Client: The target is a DUF1311 domain-containing protein from Gammaproteobacteria: MKKLLGLATLLLSFASHAAFVHPLDFDGSEAQKTEVIDYIKDRVYQDYCDSGLDMCQPTTLRMMEKQNLSAFKALTTAKNRAVLDNVIATYCDSALDMCTYANLDMMYRQNVKASNETLSW

The starting nanobody is: ELQLVESGGGLVQAGGSLTVSCAASGRTLSEFWMGWSRQAPGKERELVAVIQIEDSITYADTVKGRFTISRDNAKNTLYLQMNSLKPEDTAMYYCAARDLYLPYFKYWGQGTQVTVSG

The two are predicted to dock like this:
């Protein structure tokens, strides 16, 4: 059966990067798991191999991929969608090149913490 | 601006232990993702451990279970405890810091040499 392979080849030719999956819209399907993993791999490669940092070692890539997957899984249990959506808009829909699940998880946790704080004298 | 100075490197026998330290100044290291990287002779730099602002920790598989990253915010110091050292751990060890708003480690120390013989 070569029809599926031919279609996948065309899709790879058009889409050089996997699509971002919103963690709170994650459906748990194998298709979305694959999309999440591919997005993570593409972003980690971009950050450590294509960025001029010269840190493109397999050990570094595997380490940062694991960090991002752990962050994605944590974000799937986020309780404050309004905060998460604002974080995603800030870091994924702007000129900031910060749309990784590790960054989003950290910024989400920081903003949730801040939202529970009250200014005082 | 944030400055990082490593210390505590040295010669150690295989199977031994060593702790390297990274003193931060100019800013508090609690504001950053902190990490340790290393560069062996003839190889490119690799990350070995990262600690996030909220103390979430990630290790490279090659050091997991043997190395421990930690920090002391009161002393503004990052640590790497290295146990069960192997000759392949021989490298220059660099402290690194990443601002929340950058996708990469921007701040680096000058490094401290760790040499594992045997």
């Amino acid at each position: 059966m070569k029809k599926l392979l031919g279609l996948a080849t065309l899709l790879l030719s058009f889409a050089s990067h996997a699509a971002f999956v919103h963690p709170l819209d994650f459906d748990g399907s194998e298709a979305q798991k694959t999309e999440v993993i591919d997005y993570i791999k593409d972003r980690v490669y971009q950050d450590y191999c294509d960025s001029g940092l010269d840190m493109c070692q397999p050990t570094t890539l595997r380490m940062m991929e694991k960090q991002n997957l752990s962050a994605f899984k944590a974000l799937t249990t986020a309780k404050n969608r309004a905060v998460l959506d604002n974080v995603i808009a800030t870091y994924c829909d702007s000129a900031l090149d910060m749309c990784t699940y590790a960054n989003l998880d950290m910024m989400y946790r920081q903003n949730v913490k801040a939202s529970n704080e009250t200014l005082s004298w | 601006e944030l400055q990082l100075v490593e210390s505590g490197g040295g010669l150690v026998q295989a199977g031994g232990s060593l702790t390297v330290s990274c003193a931060a100044s100019g800013r508090t290291l609690s504001e950053f993702w902190m990490g340790w990287s290393r560069q062996a002779p003839g190889k490119e730099r690799e990350l070995v451990a990262v600690i996030q602002i909220e103390d979430s920790i990630t290790y490279a598989d090659t050091v997991k279970g043997r190395f421990t990253i930690s920090r002391d915010n009161a002393k503004n110091t990052l640590y790497l405890q290295m146990n069960s050292l192997k000759p392949e751990d021989t490298a220059m060890y660099y402290c690194a810091a990443r601002d929340l708003y950058l996708p990469y480690f921007k701040y680096w120390g000058q490094g401290t040499q760790v040499t594992v013989s045997g």

Consultant: All structures and outcomes here are computational predictions, not assay measurements.

Client: What do L102D and P103R do together in the binder's CDR3?

Consultant: Predicted affinity rises sharply, and this variant becomes the parent. Proline rests against target M98; arginine keeps that contact and adds salt bridges to target D47 and D97, which probably outweigh repulsion from target R43. Position 102 only grazes M98 either way, though this variant alone cannot separate the changes.

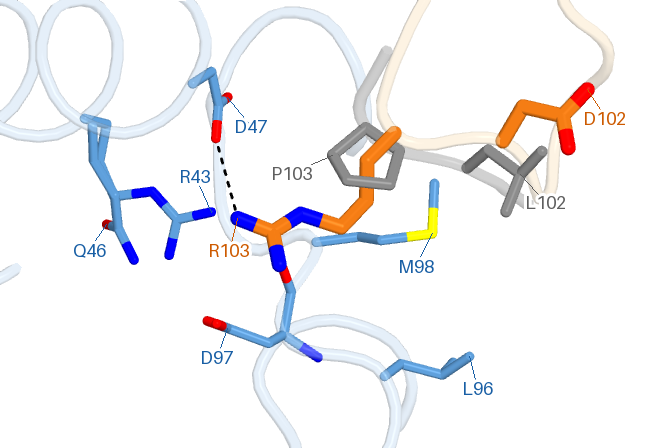
P103R and L102D near target D47, D97 and M98, with old side chains gray, new ones orange and target residues blue. These views use one predicted model apiece and draw its polar contacts as dashes; only those that persist from model to model count as bonds in the text.

Client: And Q52H in CDR2 with R103H?

Consultant: The variant comes out far behind in the prediction. The parent's Q52 hydrogen-bonds to target R109, and mostly neutral histidine seems a poor substitute for R103 in its salt bridges. No reliable binding arrangement emerges, so the new contacts are unknown.

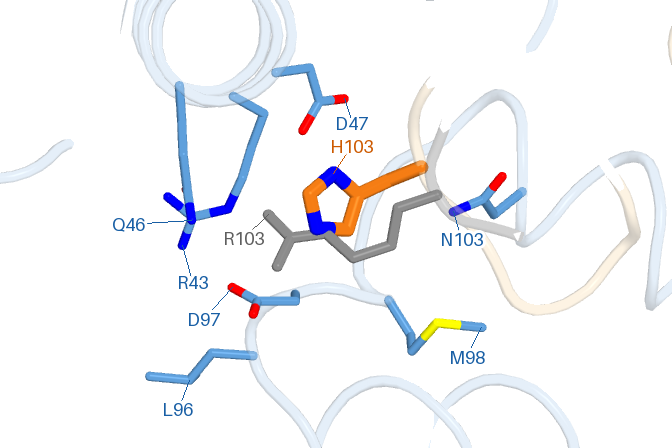
R103H near target R43, D47, D97 and M98.

Client: What about Q52R alone?

Consultant: Predicted affinity falls. Arginine gains a salt bridge to target D105 and contacts with target M106 and the A102 backbone. But it replaces the hydrogen bond to target R109 with adjacent positive charges, which may cost more than those gains repay.

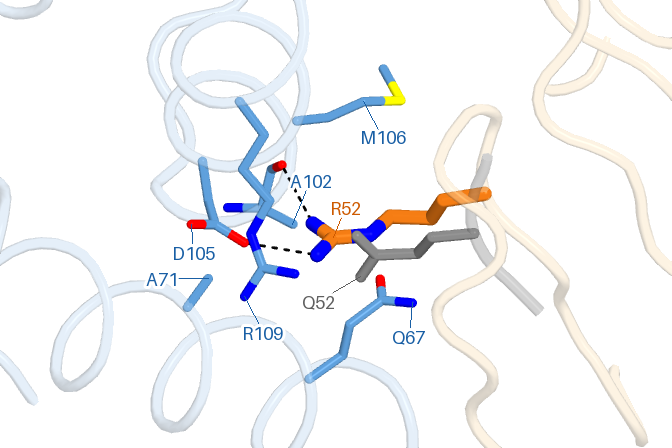
Q52R near target A102, D105, M106 and R109.

Client: How does R103I fare?

Consultant: The modelled interface deteriorates greatly. Isoleucine still lies against target M98 but cannot form salt bridges with target D47 and D97. As the only change, it shows that arginine matters here, probably through its charge.

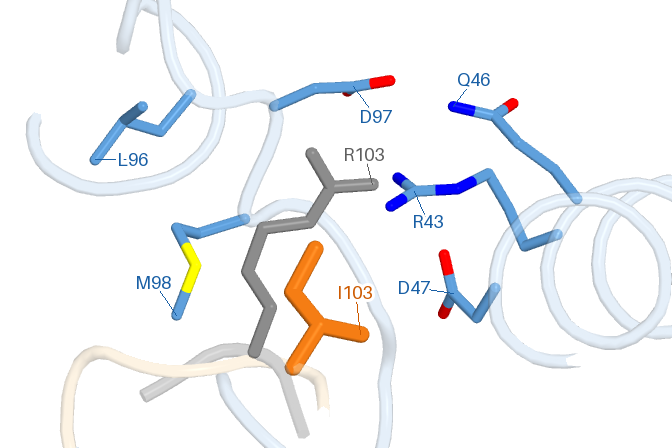
R103I near target D47, D97 and M98.

Client: What happens with E54T in CDR2?

Consultant: Predicted affinity is about level, so the parent stays. Threonine keeps the packing against target R109 and loses the hydrogen bond to target Q110, which appears dispensable.

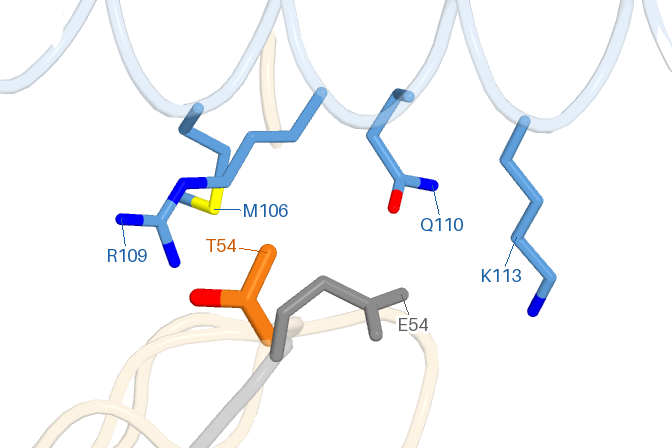
E54T near target R109, Q110 and K113.

Client: And Y104N with F105S in CDR3?

Consultant: The predicted effect is strongly negative. In the parent, Y104 sits against target D47, S51 and L53, while F105 just brushes that leucine. The variant cannot be placed with confidence. Replacing both rings with small polar groups might remove packing or unsettle the loop, but neither change is isolated.

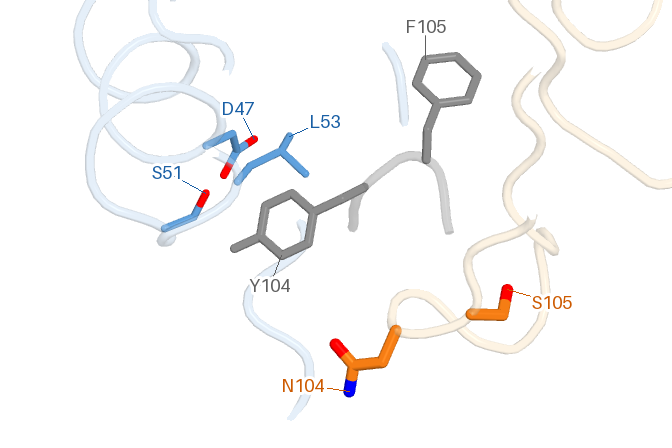
Y104N and F105S overlaid on the parent's pose, near target D47, S51 and L53.

Client: What does Q52D do?

Consultant: It is predicted to boost binding and is carried into the new parent. The hydrogen bond to target R109 becomes a salt bridge, and aspartate also meets target M106. Set beside Q52R, this suggests that a negative charge suits the neighborhood of R109.

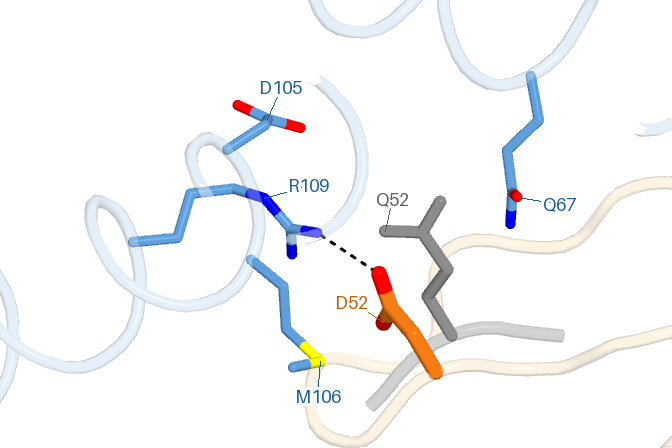
Q52D near target D105, M106 and R109.

Client: How about R98L and Y101W in CDR3?

Consultant: Predicted affinity falls steeply. The parent's R98 hydrogen-bonds to target N103, as a leucine side chain cannot, and its Y101 lightly touches target Y91, L96 and M98. Without a dependable model of the variant's complex, the lost bond and the larger ring both remain possible causes.

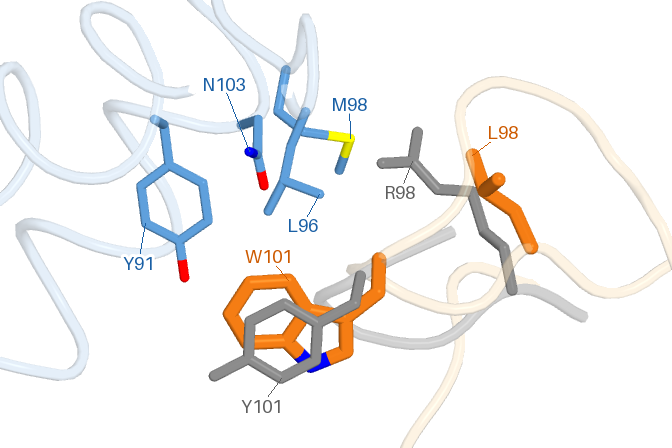
R98L and Y101W near target Y91, L96, M98 and N103.

Client: And Y104H?

Consultant: The predicted effect is roughly neutral, and the parent is kept. Histidine retains tyrosine's contacts with target S51 and L53 and adds a hydrogen bond to the target's D47 backbone. Meanwhile, binder E54 loses its bond to target Q110.

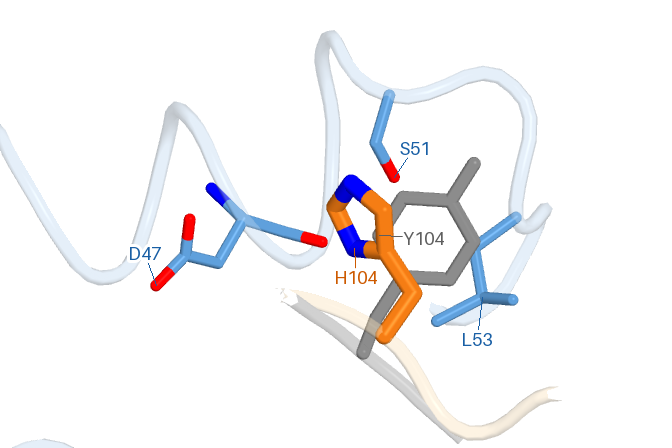
Y104H near target D47, S51 and L53.

Client: What about I53L in CDR2 with Y104R?

Consultant: The variant comes out about even in the prediction and is not carried forward. Leucine meets target M106 as isoleucine does, and arginine takes over the packing against target S51 and L53. Gains elsewhere, including a hydrogen bond from binder T58 to target Q67, bring no clear benefit.

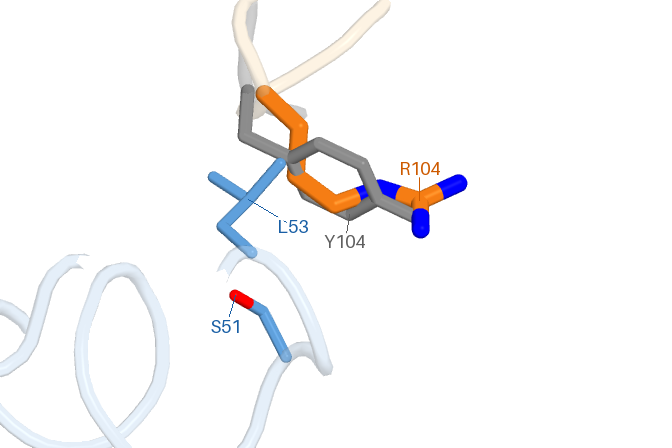
Y104R near target S51 and L53.

Client: How do D102I and Y104L fare?

Consultant: Predicted affinity holds about steady, leaving the parent in place. Position 102 only skims target M98, whether charged or hydrophobic. Binder L104 touches target D47 and S51 instead of S51 and L53, so this patch seems to accept different shapes.

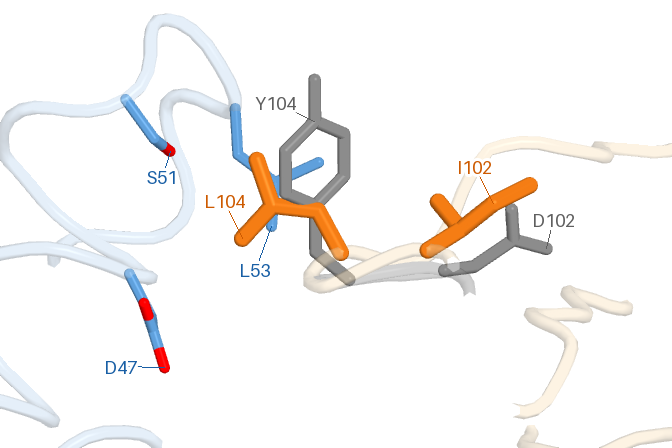
D102I and Y104L with target D47, S51 and L53.

Client: And W33F in CDR1 with R103L?

Consultant: Together they are predicted to diminish binding greatly. Phenylalanine contacts target Q67 in place of tryptophan's A102, N103 and M106. Leucine keeps target M98 but gives up the salt bridges to target D47 and D97. Given R103I, that loss is a likely cause, although W33F may contribute.

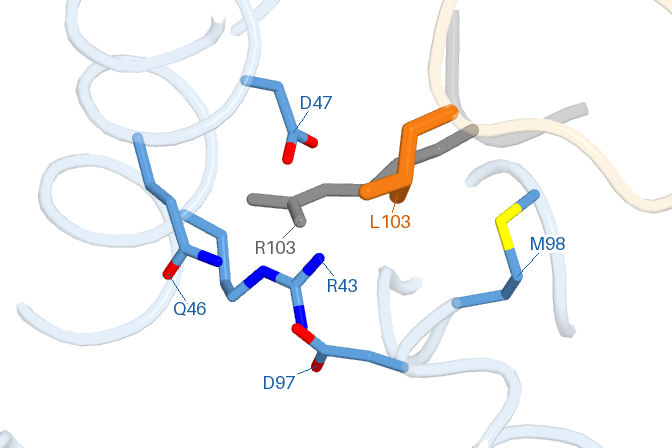
R103L near target D47, D97 and M98.

Client: What happens with W33P plus L100I in CDR3?

Consultant: The modelled interface improves, and this variant becomes the parent. Proline keeps only target M106 of tryptophan's partners. Isoleucine retains target M107 and adds M106, but loses leucine's backbone hydrogen bond to target Y91. Elsewhere, binder Y101 settles against Y91, and binder E54 gains a backbone hydrogen bond to target R109. The loops may seat better, but neither change can be credited alone.

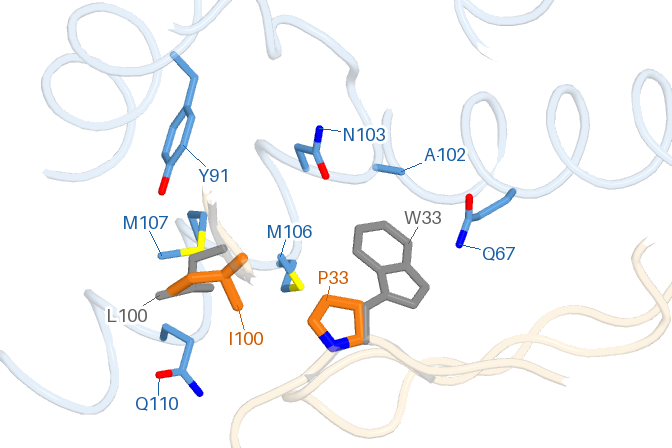
W33P and L100I near target Y91, A102, N103, M106 and M107.

Client: What about D102L with Y104F?

Consultant: Predicted affinity hardly moves, and the parent stands. Position 102 remains at the edge of target M98, while phenylalanine keeps target L53 but drops D47 and S51. Binder R98 also loses its hydrogen bond to target N103, apparently at little cost.

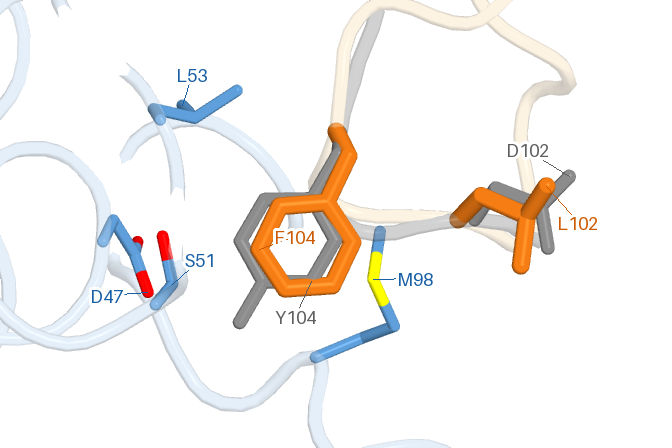
D102L and Y104F near target D47, S51, L53 and M98.

Client: And Y104M?

Consultant: It is about level with the parent in the prediction, so tyrosine stays. Methionine covers the same target residues, D47, S51 and L53. The bond from binder R98 to target N103 disappears again, so its loss alone seems unlikely to explain the outcome of R98L with Y101W.

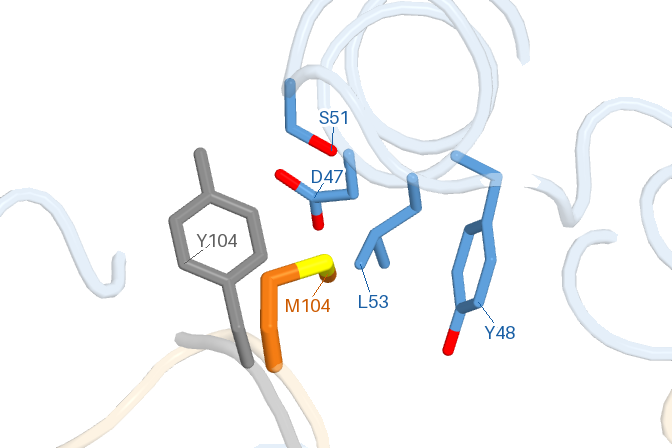
Y104M near target D47, Y48, S51 and L53.

Client: What does D52W do?

Consultant: The predicted effect is large and negative. In this parent, aspartate contacts target M106, without its earlier salt bridge. Tryptophan also reaches target M64, Q67 and A102, but binder E54 loses its hydrogen bonds to target R109 and Q110 and its salt bridge to K113. The bulky ring may displace CDR2.

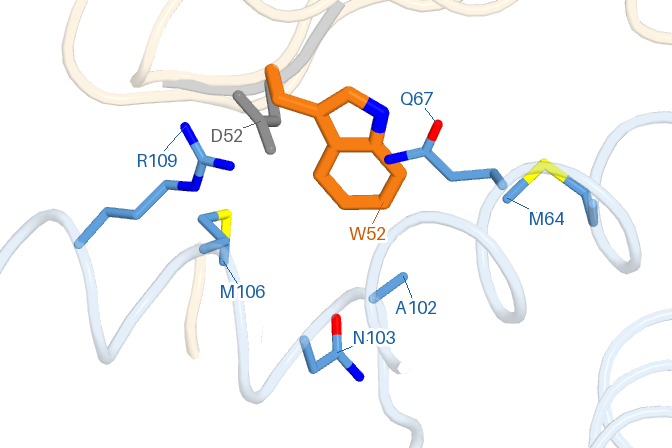
D52W near target M64, Q67, A102, M106 and R109.

Client: Which design is best overall?

Consultant: The one carrying W33P, Q52D, L100I, L102D and P103R, which comes out far ahead of the start in the prediction and has a confidently modelled interface: ELQLVESGGGLVQAGGSLTVSCAASGRTLSEFPMGWSRQAPGKERELVAVIDIEDSITYADTVKGRFTISRDNAKNTLYLQMNSLKPEDTAMYYCAARDIYDRYFKYWGQGTQVTVSG

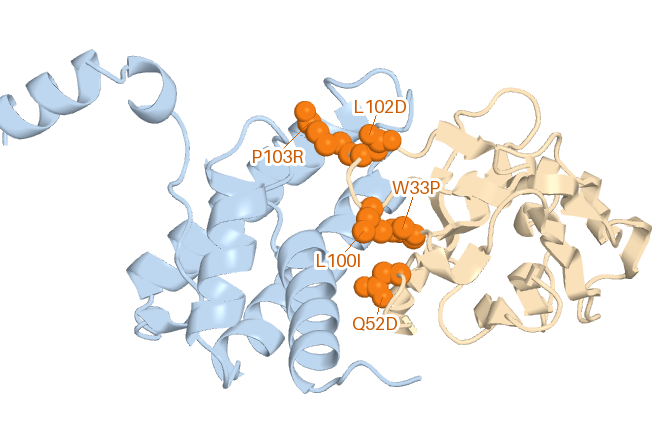
The final complex, with the target pale blue, the binder pale orange and side chains that differ from the start as orange spheres.

Client: What does this target want from a binder?

Consultant: The predictions most clearly favor arginine at binder position 103, pairing with target D47 and D97. At binder position 52 they favor a small acidic side chain near target M106 and R109. They also favor binder P33 and I100 as a pair, against the target's M106 and M107 patch.

In the binder's framework, L47 lies on a largely hydrophobic target surface including M55, M63 and M64, and D61 pairs with target K66, though no variant tests these. Binder positions 54 and 102 appear tolerant, and 104 accepts various medium or large side chains.

The predictions argue against hydrophobic replacements at 103 and against positive charge or a bulky ring at 52. They also disfavor Q52H with R103H, R98L with Y101W, and small polar residues at both 104 and 105, although the cause within each pair is unresolved.